# Designing a minibinder against an Agromyces polyketide cyclase

How does a binder grip a surface with so few polar side chains? This site on a polyketide cyclase from Agromyces is rich in leucine, alanine and glycine, with only an occasional arginine. A binder has to cover greasy side chains and exposed backbone while accommodating those charges.

The target sequence: MRSTGSRLVAAPAAAVRSVLLSPTTLPEWNPAFVALGGAGAAVVGDEHPLTVLGGLRGVFTYTAVQPARVEMEWQVPGLAEWCAWQLEDTPEGTLVVHEVERRGALAVVLGGGTAALPGLRLQRLADVINRRGAGGGPEIEIHT

The starting design, an 82-residue minibinder with three helices: DFDFFNAALFKFLSKFNPSDAVKLYKFIMMEMKLVIEDEIKKVEEELDEDDEELKEKLKNLKEKKEEIEKAMKKFHNKYKKL

Here is the predicted structure of the unmutated complex.
Amino acid sequence: MRSTGSRLVAAPAAAVRSVLLSPTTLPEWNPAFVALGGAGAAVVGDEHPLTVLGGLRGVFTYTAVQPARVEMEWQVPGLAEWCAWQLEDTPEGTLVVHEVERRGALAVVLGGGTAALPGLRLQRLADVINRRGAGGGPEIEIHT
Amino acid sequence: DFDFFNAALFKFLSKFNPSDAVKLYKFIMMEMKLVIEDEIKKVEEELDEDDEELKEKLKNLKEKKEEIEKAMKKFHNKYKKL
């Protein structure tokens, strides 16, 4: 089952994309992630050690990196997730569309109960972008 | 209805070693709680004292949160004894 949400983020698409392509800082805003290790660059197919809520360990990868679209996959024992982020420039900021699909035995048991996840993640993404912009000039750069 | 969810979840979790089962249970419950907490926050920001639909929605969300918290506490206490 695939769940979808959208949100207008008050930032340029390049700034939003830069946050999505920073693997080791994803736990700062993606609520499922506690830690994500490995290289700081987003390279399709590179495996990153992942720790999720509750301490379960798994693997995260980027599966697509395109100018207006980023796809990710992760898995832990019993659960796998694919997700996508689509970016569209508008005069007021970036319209971000987020899709989530979970697979595995747990996804069957839960009946796909992911309907609220895109909205939660989009809110957290917008918040982290706003904090970095509203920080007023600290050396915190989403380009690093 | 929660009892059906619990029974199905326990059957699924029996397929994993106990350590992974505990962590997976925590993941599920913590993620559900975060979703509900976010919804509660949004409803509270929009709440008008005359809006009976939002008041009922808020009550239902808080009850769901309490159910999750009770389930997590029961689970924690069970494993604390082990």

All structures and binding outcomes here come from computation rather than experiment.

The binder's first helix leans on target A105, L106, V109 and L110. Its second runs from target G54 to L120, setting binder F27 among hydrophobic side chains and pairing binder E31 with target R102 in a salt bridge. Each variant makes several changes to the current lead, the best binder so far, which limits what can be pinned on any one change.

Variant 1. With F12M/K23D/I28L/D38I, predicted affinity decreases. Binder K23 lies along target G54, G55 and L56, whereas the shorter aspartate reaches only L56, a possible source of the loss. Position 28 shifts from target L106 to L110, while M12 and I38 keep their predecessors' partners.

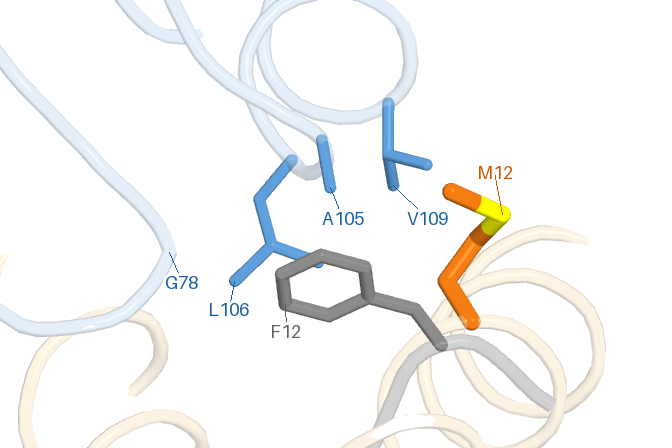
F12M, with the old side chain in gray, the new one in orange and target G78, A105, L106 and V109 in blue. Only one of the repeated predictions is pictured each time, with dashes for its possible hydrogen bonds; the description keeps to bonds found in a majority of the models.

Variant 2. A8R/K23D/L24F/E31A is predicted to diminish binding sharply. The binder cannot be placed reliably, so its new contacts are unknown. Alanine cannot form the salt bridge to target R102, and phenylalanine may crowd target L56 and L106, where binder L24 sits.

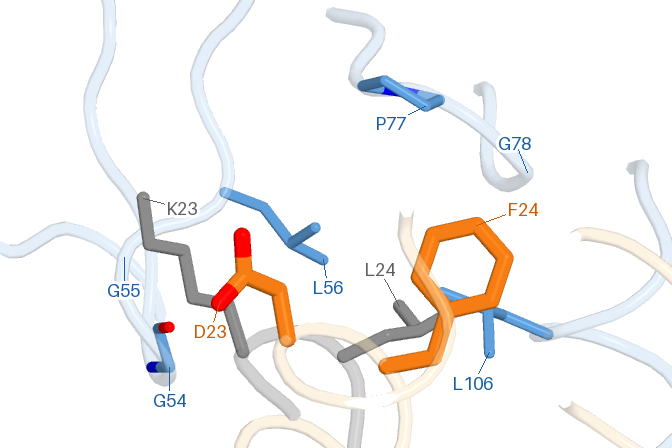
L24F and K23D near target G54, G55, L56 and L106.

Variant 3. F5W/L9K/L24I leaves predicted affinity about the same, and the starting design stays. Isoleucine preserves position 24's hydrophobic contacts with target L56 and L106. Position 5 loses target L110, but binder K9 meets target V109 and binder F27 spreads its contacts, perhaps compensating.

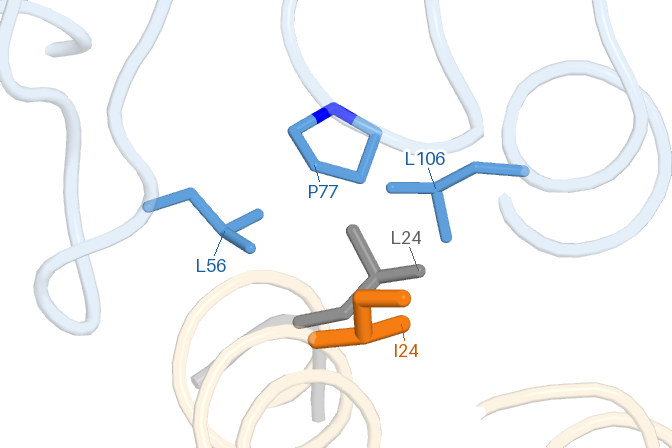
L24I beside target L56, P77 and L106.

Variant 4. K23R/K26R/D38Y/N77E is predicted to boost binding and becomes the current lead. Where binder D38 touches only target L120, tyrosine covers A116, G119, L120 and Q123. A broad ring lying over this helix's small residues is the likeliest explanation. Binder R23 keeps the lysine's partners, R26 only grazes target G54, and position 77 remains off the interface.

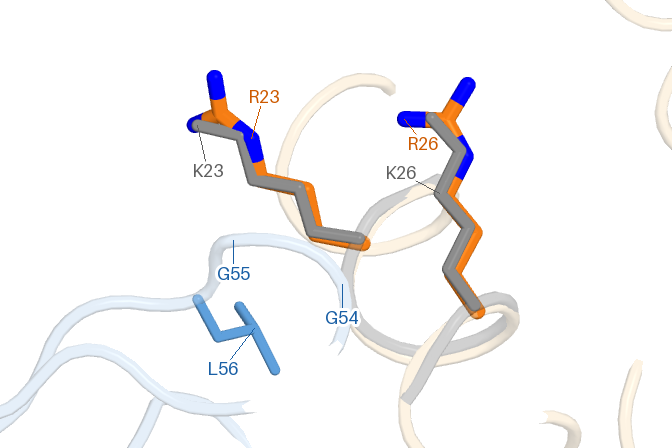
K23R and K26R alongside target G54, G55 and L56.

Variant 5. F5L/L9F/F12L/V35H is inferior by the score. None of the three new first-helix residues holds a stable contact, suggesting a weaker grip on the hydrophobic patch around target L106 and V109. Binder H35 meets target A116 and L117 as valine does, but binder Y38 and E39 both lose touch with A116.

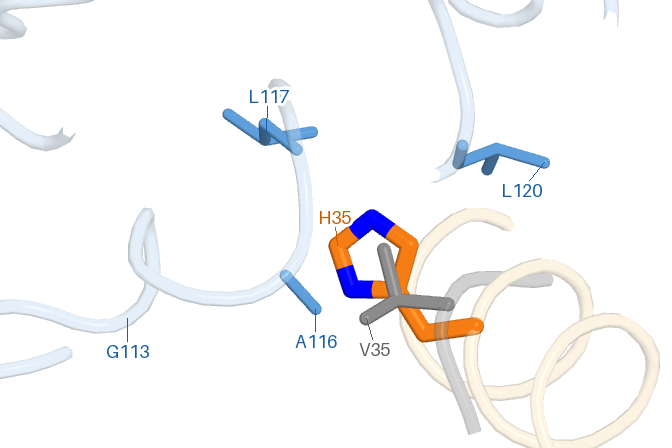
V35H facing target G113, A116, L117 and L120.

Variant 6. For I28N/E31L/Y38M/E39F, the predicted effect is strongly negative. Binder L31 touches target L53 and L117 but forfeits the salt bridge to R102. Methionine keeps only target L120 among the tyrosine's partners. Weakening both sites at once may explain the size of the drop.

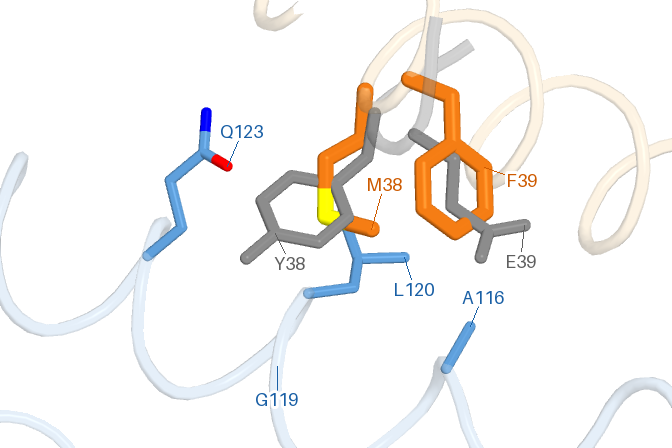
Y38M and E39F against target A116, G119, L120 and Q123.

Variant 7. D3E/I28V/M30Q/D50G comes out level by the score and is not kept. The smaller V28 still reaches target L106 and L110, and binder Q30 adds a hydrogen bond to the backbone of target G54. Contacts lost by binder F5 and L24 may offset any benefit. Positions 3 and 50 stay clear of the target.

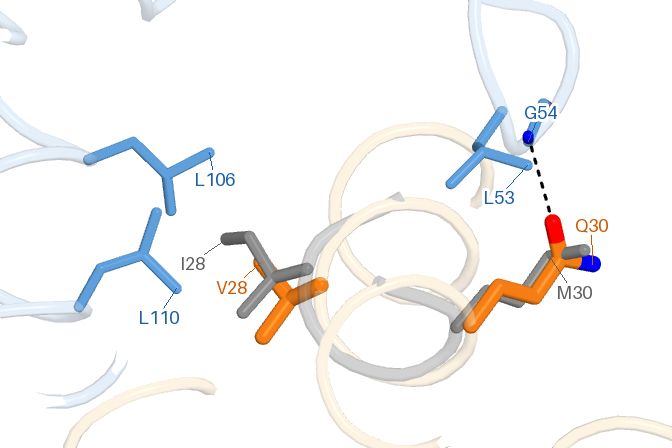
I28V and M30Q with target L53, G54, L106 and L110.

Variant 8. With A8R/F10K/I36T, predicted affinity increases, and all three changes enter the current lead. The contacts do little to explain it: binder R8 merely brushes target V109, and positions 10 and 36 have no lasting contact before or after. More polar side chains may simply suit these positions outside the interface core.

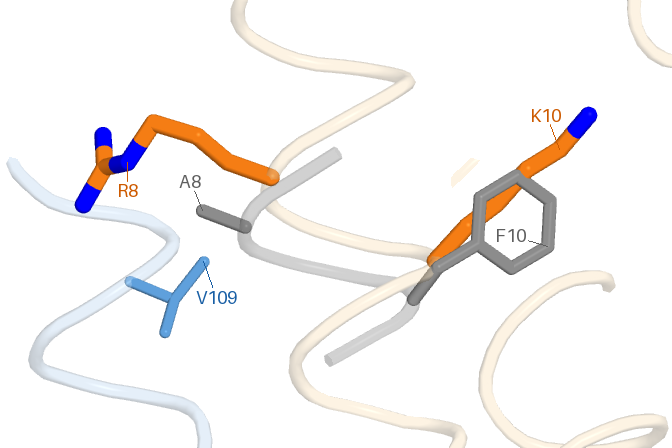
A8R and F10K, shown with target V109.

Variant 9. F12I/L13Y/L34M/Y38F is predicted to diminish binding. Position 12 keeps target A105 but loses L106 and V109, and position 13 also lets go of L106. Lacking the tyrosine hydroxyl, binder F38 drops the current lead's hydrogen bond to the backbone of target G119, along with the A116 contact. Closer packing of binder M34 against target P31 and L53 apparently cannot compensate.

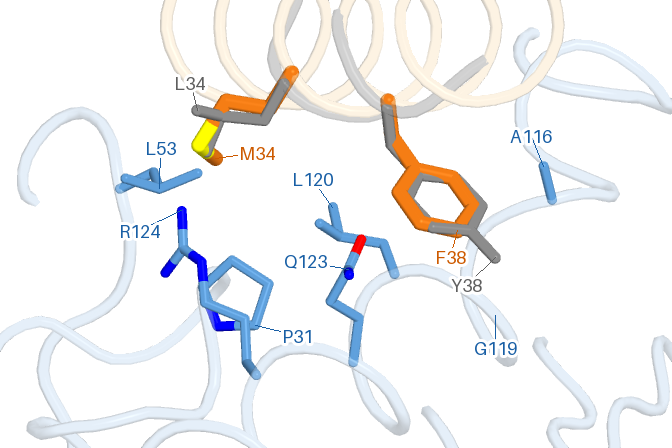
Y38F and L34M near target P31, L53, G119, L120 and Q123.

Variant 10. F12L/R26F/L34P/K81N has a roughly neutral predicted effect, so the current lead stands. Binder L12 retains target A105, L106 and V109, unlike the same leucine in variant 5, suggesting that the ring is dispensable in the right surroundings. Binder P34 rests on target L120, while positions 26 and 81 still make little or no contact.

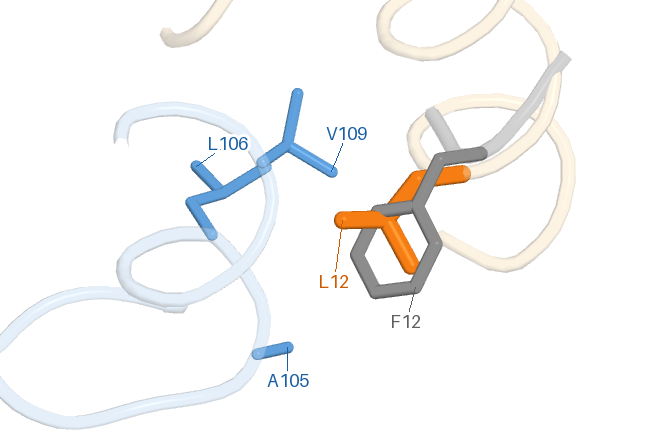
F12L against target A105, L106 and V109.

Variant 11. After F16S/E31W/L34V/K64H, predicted affinity is essentially unchanged, and nothing is carried forward. Binder W31 gives up the salt bridge but fits against a broad set of target residues, including A32, L53, W74, L79 and L110. That hydrophobic burial may substitute for the charge pair. Binder S16 loses target G78.

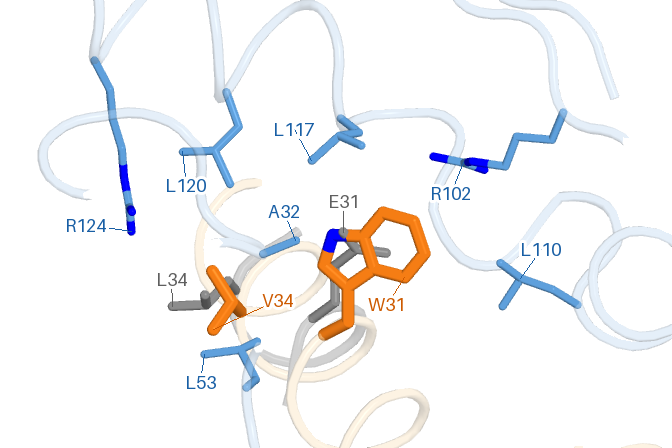
E31W and L34V among target A32, L53, R102, L117 and L120.

Variant 12. L9N/L13I/R26Q/E39D is far inferior by the score. Position 13 loses target L106, as does binder F12, and binder F5 leaves target L110. Asparagine and beta-branched isoleucine both favor helices less than leucine, so they may unsettle the first helix. The shorter D39 also scarcely reaches target A116.

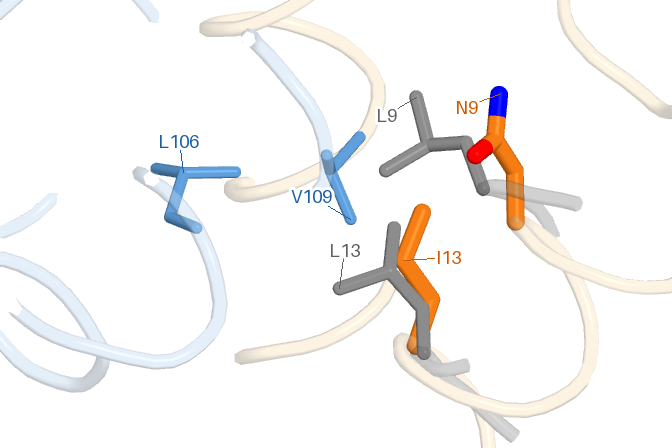
L9N and L13I near target L106 and V109.

Variant 13. K41E/E49G/E56K makes no clear difference to predicted binding and is set aside. Position 41 skims target Q123 with either charge, and binder positions 49 and 56 lie away from the interface, which probably explains the tolerance.

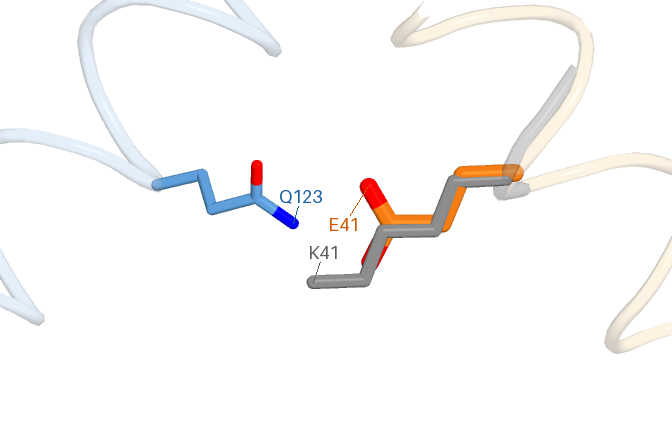
K41E beside target Q123.

Variant 14. The predicted effect of F12Y/L13I/E31R/K41D is negative. Binder R31 finds a new salt bridge with target E81, but sits close to target R102 and R121, where repulsion may outweigh the gain. Binder I13 again misses target L106, while Y12 keeps the phenylalanine's contacts.

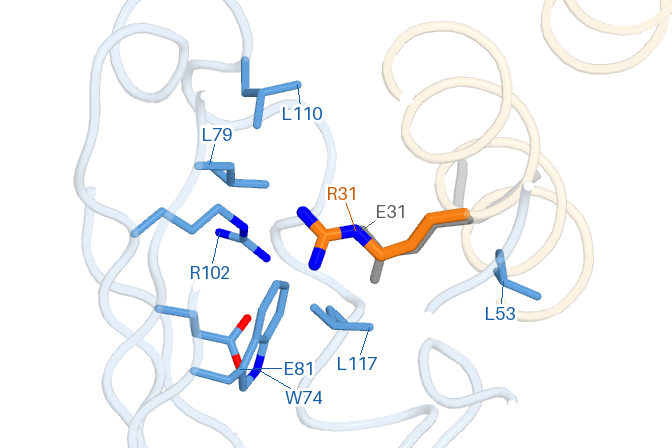
E31R among target W74, L79, E81, R102 and L117.

Variant 15. Predicted affinity for M30Q/Y38D/E39Q/K41E decreases. Binder D38 retains only target L120 and loses the backbone hydrogen bond, while Q39 releases target A116. Binder Q30 bonds to target G54 just as in the neutral variant 7, so the losses at 38 and 39 are the likelier cause.

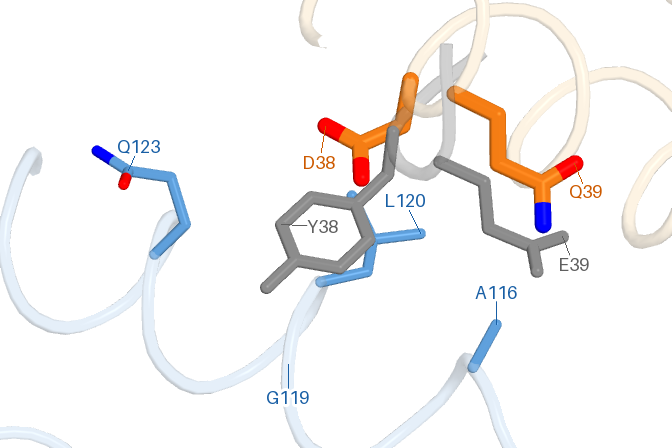
Y38D and E39Q facing target A116, G119, L120 and Q123.

Variant 16. F16W/L24V/R26Q/E39I is on a par with the current lead by the score and does not replace it. Binder V24 still meets target L56 and L106, I39 keeps target A116, and position 16 moves from target G78 to P77. The packing seems largely preserved despite the different side chains.

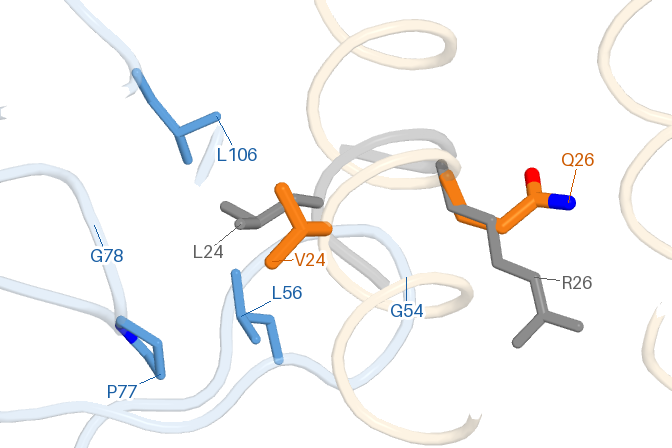
L24V and R26Q near target G54, L56 and L106.

Variant 17. R23M/V35Y/Y38R/K41D is predicted to diminish binding greatly. New polar contacts do form: binder Y35 hydrogen-bonds to target R102, and binder R38 trades the bond to target G119 for one to Q123 and a salt bridge with E141. However, binder F12 loses target A105 and L106, and F5 loses target L110. The bulk at position 35 may be shifting the first helix off its patch.

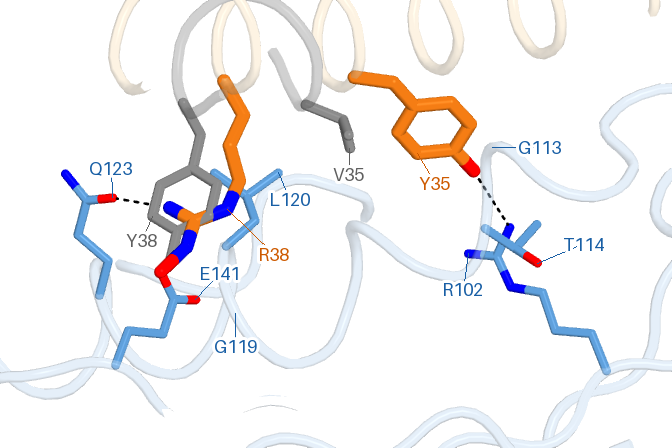
Y38R and V35Y with target R102, T114, G119, Q123 and E141.

The best design overall is variant 8, which carries A8R/F10K/K23R/K26R/I36T/D38Y/N77E. It is superior to the starting design by the score, and its interface is predicted with confidence.

Its sequence: DFDFFNARLKKFLSKFNPSDAVRLYRFIMMEMKLVTEYEIKKVEEELDEDDEELKEKLKNLKEKKEEIEKAMKKFHEKYKKL

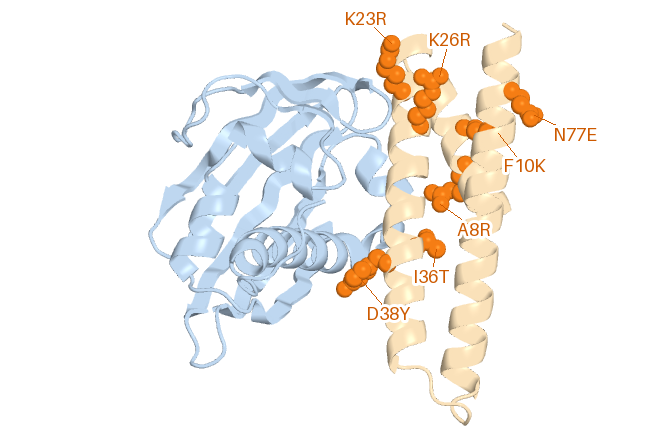
The final complex, with the target in pale blue, the binder in pale orange and side chains that differ from the start as orange spheres.

The predictions favor a binder that holds several hydrophobic patches at once. On the first helix, that means phenylalanine at 12, or leucine in suitable surroundings, and leucine at 13 against target L106. On the second, binder F27 sits against target V52, L53, W74 and L79, although no variant tests it. Aliphatic side chains suit positions 24 and 28, where valine appears sufficient.

Further along the binder, the predictions favor glutamate at 31 opposite target R102, with tryptophan a plausible alternative, and a compact valine at 35. Tyrosine is preferred at 38, where it combines broad packing with a hydrogen bond to the backbone of target G119. Every variant that replaces it is inferior by the score. A long, basic side chain suits position 23, while 16, 26 and 34 look permissive.

Because the changes come in groups, the cautions are inferences. The predictions argue against aspartate at 23, alanine, leucine or arginine at 31, rings at 35, and anything that loosens the first helix, even when new polar contacts appear elsewhere.